Designing a nanobody against an antibiotic biosynthesis monooxygenase

The target is an antibiotic biosynthesis monooxygenase from Actinomycetes.

Target sequence: MFAVTRLRVPEDDVPAFTAAVDALLAALAARPGHRGGDVGRCVDDPALWALVTRWDGVGAYRRALSAAEVKIAGAPVWVHALDEPGVYDPI

Starting nanobody, numbered sequentially: QVQLQESGGGLEQPGGSLRLSCATSGVTVSDYDIGWYRQAPGKQRELVATFYISGGIEYADFVEGRFTISRDNAKNTVYLQMNGLRPEDTAVYYCHASKPFPGGTGMYVYWGQGTQVTVSS

Modelled complex:
Amino acid sequence: MFAVTRLRVPEDDVPAFTAAVDALLAALAARPGHRGGDVGRCVDDPALWALVTRWDGVGAYRRALSAAEVKIAGAPVWVHALDEPGVYDPI
Amino acid sequence: QVQLQESGGGLEQPGGSLRLSCATSGVTVSDYDIGWYRQAPGKQRELVATFYISGGIEYADFVEGRFTISRDNAKNTVYLQMNGLRPEDTAVYYCHASKPFPGGTGMYVYWGQGTQVTVSS
């Protein structure tokens, strides 16, 4: 499965955001069932970003989000996130 | 607006006791993973004890039965009873609340400002 989190990041926040998302990706990569992750900036809207992560299953992703290290690293990232559905089963 | 306010920290002797309180506003306590983390100088922040949304409780291994988490849902307050204090328990203790986004992609995460606990050596 994969999760897509879209985020709106003001330009002034970008340096702190990029450091925080790097720490979050590292924390997620240490969790059981992690299969990959990437972060990107929208070409057509520079304030819009996407965080994509892949997992063995929804359960692995949900357990990863609940881990203390992920909660600590994720807090400065999730403050930018759009509140929308983003958990997908691949076809 | 979610706010978390810790109180009850202070200076104690080894073997002593403290009771930490976290007054919450803007949350219904039972809707969150809610509890206590700590951070000692030069160390990473670490879990101490938490309630889970699922109704479970977790204690870190170093607690070794010495601390008890409790809550009063009517007062929106979470407590940490700390007994048998040791110098290694010296840290800033933070109240923490989190819950998943409805879309399942991330979490709302909230921290208090922290309360200092110091156990003399």

All structures and outcomes here are computed predictions about the binding interface, not measurements.

1. Problem: M107 in the binder's CDR3 lies against the target's helical residues L65 and K71. Following M107W, how does predicted binding compare with that of the starting design? Solution: It is far better, and the mutation is kept. W107 retains both contacts, reaches target S66 and W78, and hydrogen bonds to the L65 backbone. The indole probably suits this site by pairing a broad nonpolar face with an NH donor.

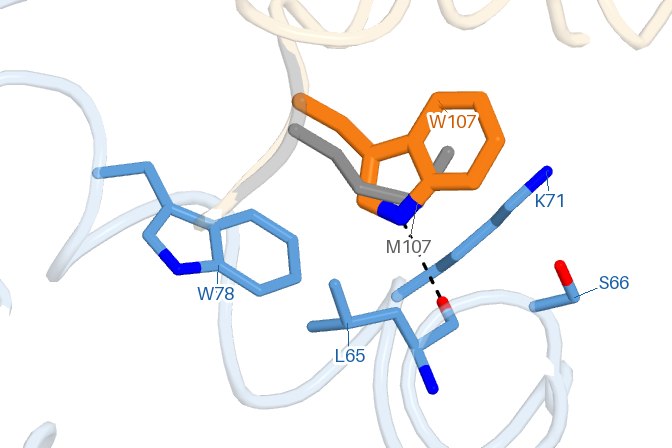
M107W beside target L65, S66, K71 and W78, with the old side chain gray, the new one orange and the target's residues blue. Here and below, any dashes link polar atoms that lie close in one sampled model; the discussion ignores those that don't recur across predictions.

2. Problem: In CDR3, S98 hydrogen bonds to target K71, while F101 rests against target W78 and A81. Is the S98I, F101D candidate predicted to bind more tightly than the best design so far? Solution: No, far more weakly. No reliable binding mode emerges. Losing a hydroxyl beside lysine or replacing an aromatic ring with a charge could each be responsible.

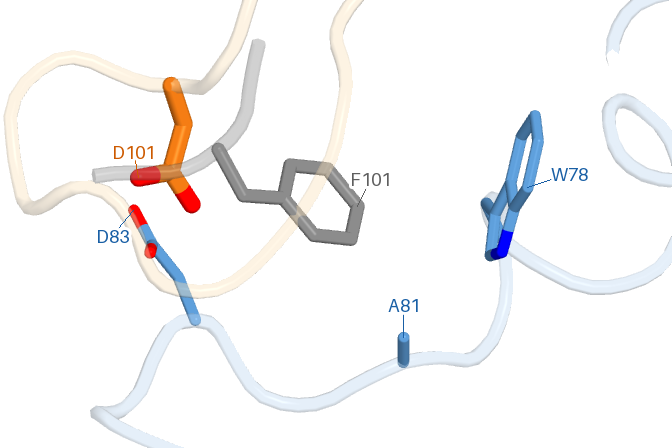
F101D laid onto the earlier design's pose, near target W78, A81 and D83.

3. Problem: S54 in CDR2 has no steady target contact, and V109 in CDR3 touches target A75 and W78. With S54R and V109Q, does predicted binding go down? Solution: No, it goes up, and both mutations carry forward. Q109 lies along target K71 and hydrogen bonds to its backbone, while R54 finds no steady partner. The new amide is a plausible cause, but neither mutation is tested alone.

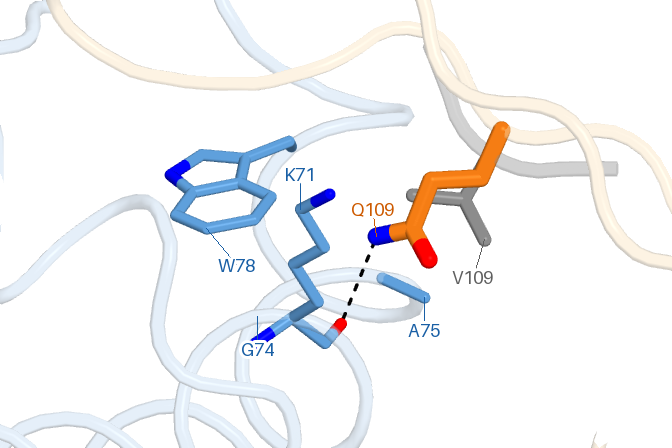
V109Q near target K71, G74, A75 and W78.

4. Problem: The binder's S98 hydrogen bonds to target K71. Is S98R predicted to be harmful or helpful to the complex? Solution: Very harmful. The candidate has no dependable pose. Arginine probably crowds the site and brings a positive charge close to the lysine.

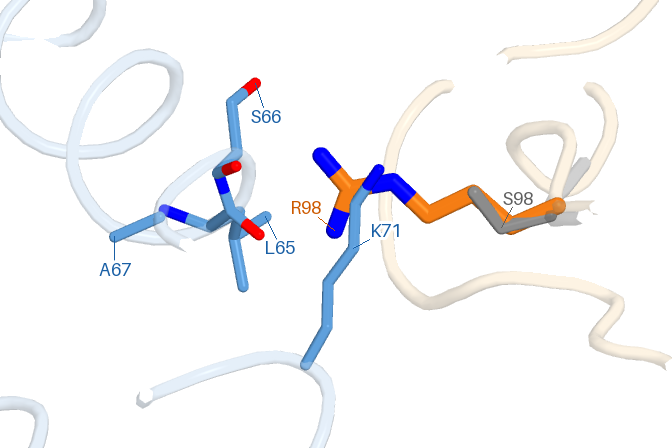
S98R laid onto the earlier design's pose, near target L65, S66, A67 and K71.

5. Problem: Threonine adds a methyl group to the serine that bonds to target K71. What is the predicted binding consequence of S98T? Solution: Decline. T98 keeps the hydrogen bond and presses against K71, while binder Q109 picks up target A75. The contacts do not explain the loss, though the methyl may be a tight fit.

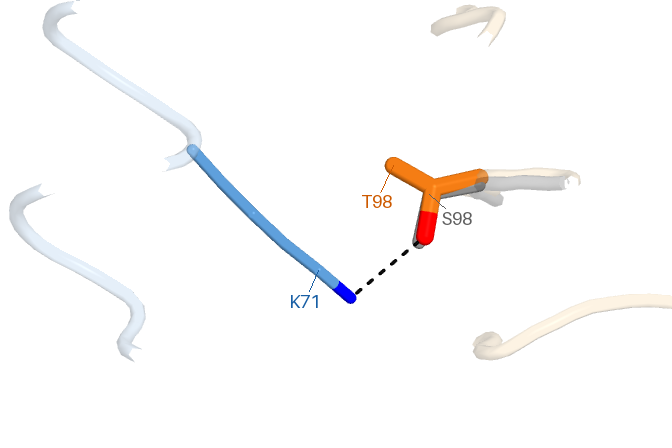
S98T beside target K71.

6. Problem: In CDR3, G103 shares a backbone-to-backbone hydrogen bond with target G86. T105 touches G86 and bonds through its own backbone to target W78. Say we introduce G103K and T105V: gain, loss or no real change in predicted binding? Solution: A large loss. K103 lies along target D83, E84 and P85, its backbone bonding to D83, and V105 touches target T5 and G86. Both original hydrogen bonds disappear, as does one from binder G104 to target R62. Either mutation may have reshaped the loop.

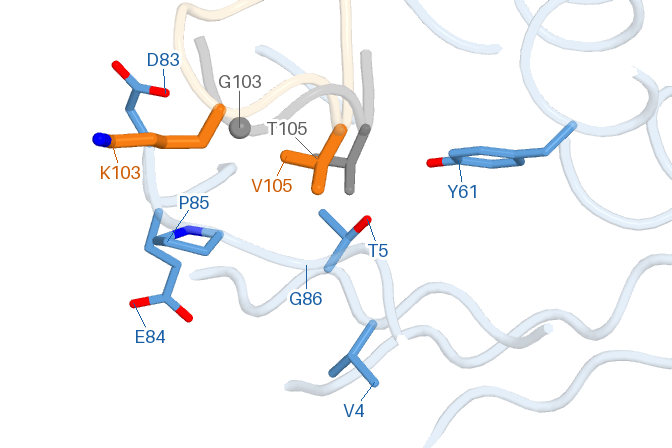
G103K and T105V near target V4, T5, Y61 and D83 through G86.

7. Problem: The binder's W107 contacts target L65, K71 and W78 and bonds to the L65 backbone. Following W107M, how does predicted binding compare with the best design so far? Solution: It is worse. Methionine still touches L65 and K71 but gives up W78 and the hydrogen bond. Binder F101 and T105 also lose hold of W78, suggesting that the indole helps position the surrounding loop.

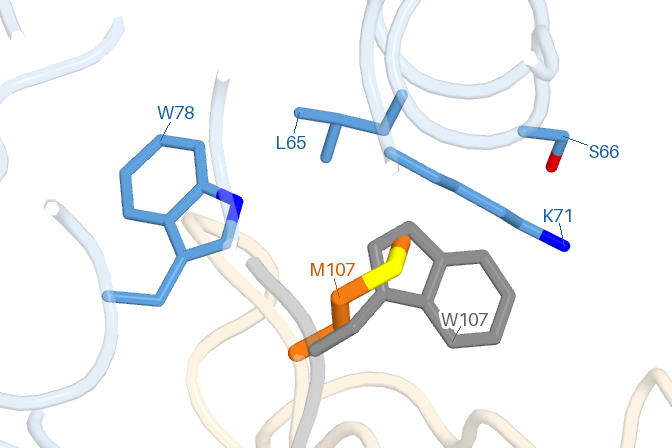
W107M near target L65, S66, K71 and W78.

8. Problem: Binder S98 offers a small hydroxyl to target K71. Is the S98W candidate expected to bind more tightly? Solution: No, much more weakly. W98 touches target L65, S66 and K71 but lacks the hydrogen bond. Binder W107 loses its bond to L65, and binder G103 its bond to target G86. The bulky ring seems to gain contact by displacing its neighbors.

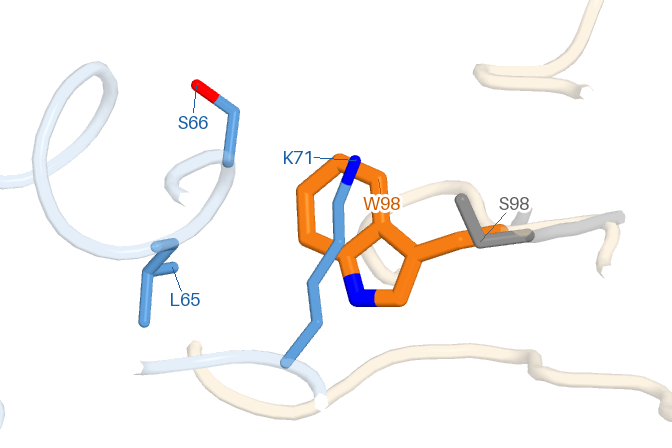
S98W near target L65, S66 and K71.

9. Problem: The binder's W107 spans target L65, K71 and W78. With another aromatic residue there, W107Y, does predicted binding go down? Solution: Yes, it drops sharply. Y107 hydrogen bonds to target W78 and the backbone of V70 and K71, but leaves L65 altogether. Tryptophan and methionine both touch L65 and both fare better, so covering that leucine may matter more than adding polar bonds.

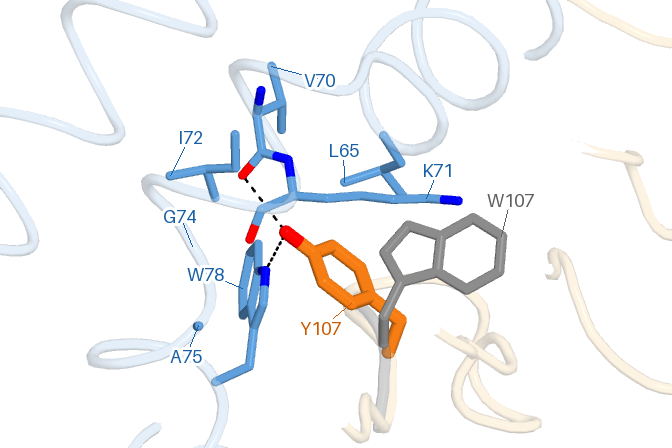
W107Y near target L65, V70, K71, I72, G74, A75 and W78.

10. Problem: Y108 in CDR3 hydrogen bonds to D83 in a target loop. Is Y108Q predicted to be harmful or helpful? Solution: Very harmful. The complex cannot be modelled with confidence. Glutamine can also donate a hydrogen bond, but probably lacks the reach and rigidity of tyrosine.

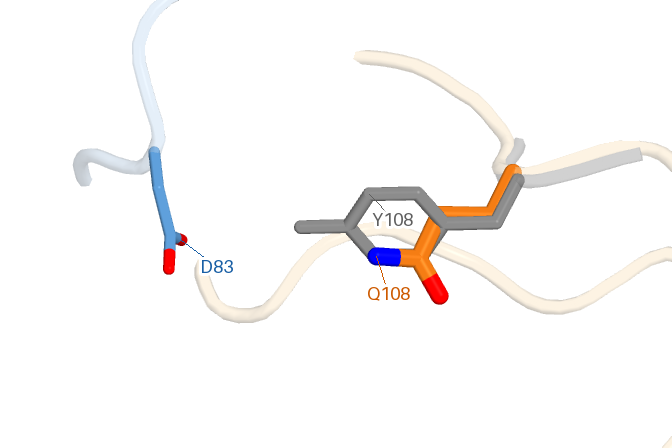
Y108Q with target D83.

11. Problem: D33 in CDR1 forms a salt bridge with target K71. How would you sum up the predicted binding consequence of D33S? Solution: Steep decline. No convincing pose remains. Serine is shorter and neutral, so the lysine presumably loses the countercharge that lets it sit within the interface.

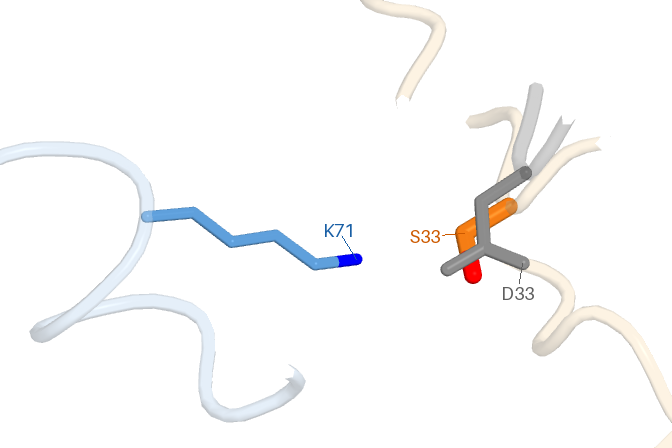
D33S with target K71.

12. Problem: P102 in CDR3 rests against target D83. Say we introduce P102K: gain, loss or no real change in predicted binding? Solution: Gain, and the mutation is kept. The backbones of binder K102 and G103 now hydrogen bond to D83, and binder F101 and Y108 close in on it. Removing proline frees a backbone NH and loosens the loop, which may matter more than the charge, since no salt bridge appears.

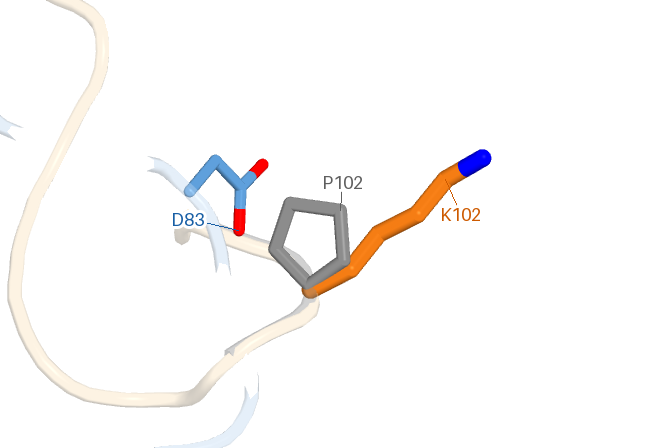
P102K beside target D83.

13. Problem: Binder S98 still hydrogen bonds to target K71. Following S98L, how does predicted binding compare with the best design so far? Solution: It is far worse. The candidate finds no reliable placement. Leucine cannot bond to the lysine's amino group and is probably too large for the site.

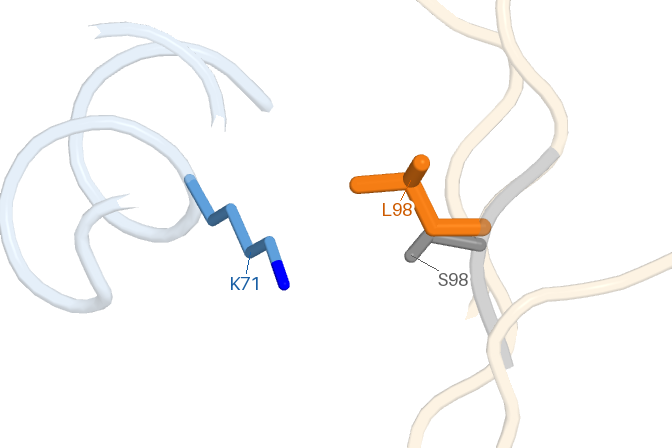
S98L with target K71.

14. Problem: Binder T105 touches target G86, and its backbone bonds to target W78. Is the T105A candidate predicted to bind more tightly? Solution: No, far more weakly. Both contacts vanish, and the A105 backbone bonds instead to T5 in a target strand. Threonine's branched, polar side chain may hold this stretch of CDR3 in position.

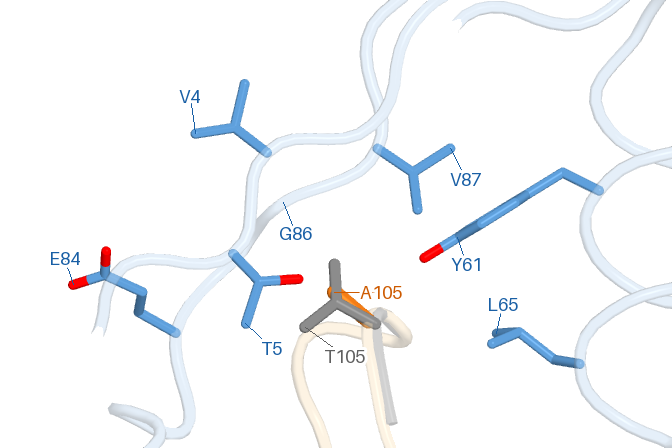
T105A near target V4, T5, Y61, L65, E84, G86 and V87.

15. Problem: Binder F101 contacts target W78, A81 and D83, while the binder's G103 backbone bonds to target D83 and G86. With F101R and G103R, does predicted binding go down? Solution: Yes, steeply. R101 bonds to the backbone of W78 and A81, and R103 lies along target D83 to P85, pairing backbones with E84. Binder residues 102 to 105 lose their earlier hydrogen bonds. The loop apparently settles into a poorer arrangement, though neither mutation can be blamed alone.

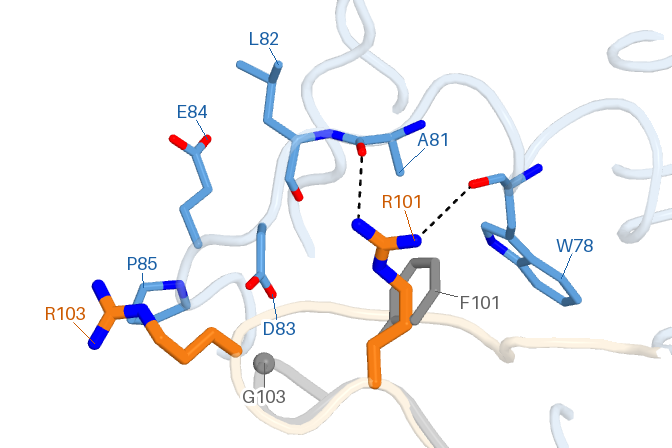
F101R and G103R near target W78 and A81 through P85.

16. Problem: Y52 in CDR2 only grazes target S66. Is Y52W expected to be harmful or helpful? Solution: Very harmful. No trustworthy pose is found. So faint a contact does not explain the result, although the wider ring might disturb neighboring binder residues.

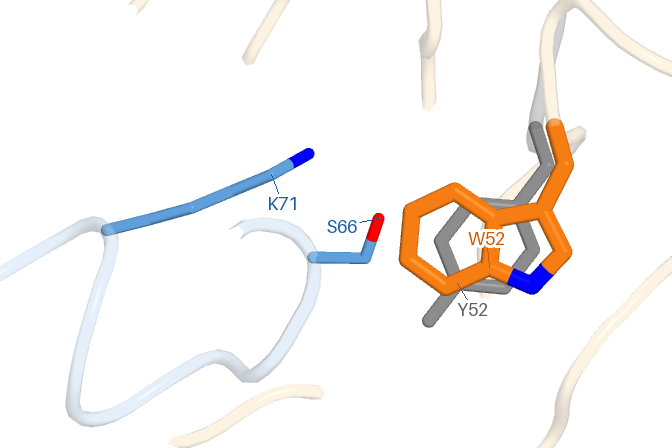
Y52W near target S66 and K71.

17. Problem: In CDR3, the G104 backbone bonds to target R62, and T105 contacts target W78 and G86. In brief, what is the predicted binding consequence of G104V with T105M? Solution: Severe decline. The binder's placement becomes uncertain. Valine may forbid a backbone shape open to glycine, or methionine may not fit; this candidate cannot separate the two.

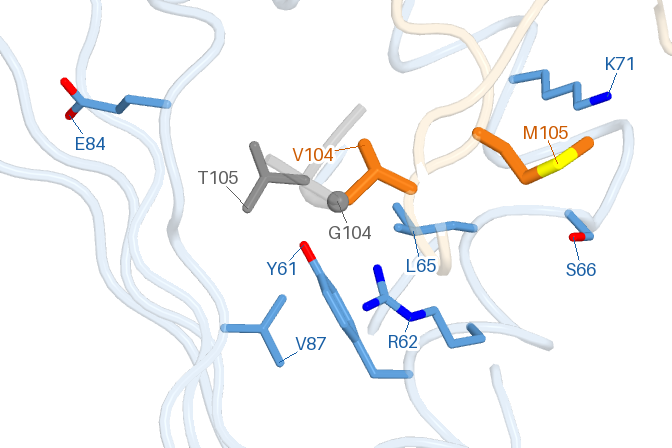
G104V and T105M laid onto the earlier design's pose, near target Y61, R62, L65, S66, K71, E84 and V87.

18. Problem: Binder S98 bonds to target K71 from near the base of CDR3. Say we introduce S98P: gain, loss or no real change in predicted binding? Solution: A large loss. No credible complex emerges. Proline removes the hydroxyl and probably distorts the backbone leading into the loop.

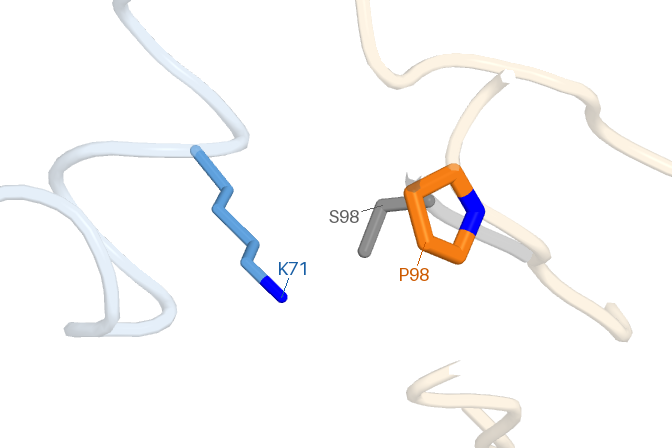
S98P laid onto the earlier design's pose, near target K71.

The best design overall is candidate 12, which carries S54R, P102K, M107W and V109Q. It has a confidently modelled interface and is predicted to bind far better than the starting nanobody.

Final sequence: QVQLQESGGGLEQPGGSLRLSCATSGVTVSDYDIGWYRQAPGKQRELVATFYIRGGIEYADFVEGRFTISRDNAKNTVYLQMNGLRPEDTAVYYCHASKPFKGGTGWYQYWGQGTQVTVSS

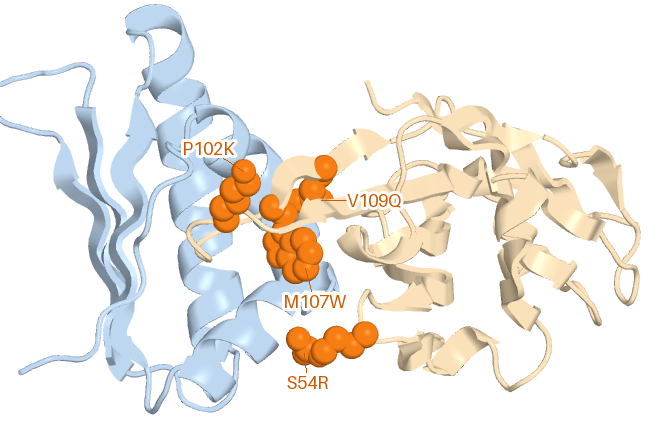
The whole final complex, with the target pale blue, the binder pale orange and the side chains that differ from the start as orange spheres.

The predictions favor a binder that surrounds target K71, with an aspartate at 33 for the salt bridge and a small serine at 98 for a hydrogen bond. Tryptophan is preferred at 107, where it covers target L65, K71 and W78 and bonds to the L65 backbone. Glutamine at 109 adds a bond to the K71 backbone, although its benefit is seen only together with S54R. Binder framework residues Y37 and L47, never varied, supply nonpolar contact around target A68 and I72.

At the target loop containing D83, the predictions favor tyrosine at binder position 108, lysine over proline at 102, and threonine at 105. Binder F101, G103 and G104 also seem worth keeping, though they are changed only in paired mutations. They disfavor anything larger than serine at 98, losing the charge at 33, tryptophan at 52, and changes that win new contacts at the cost of CDR3's existing backbone hydrogen bonds.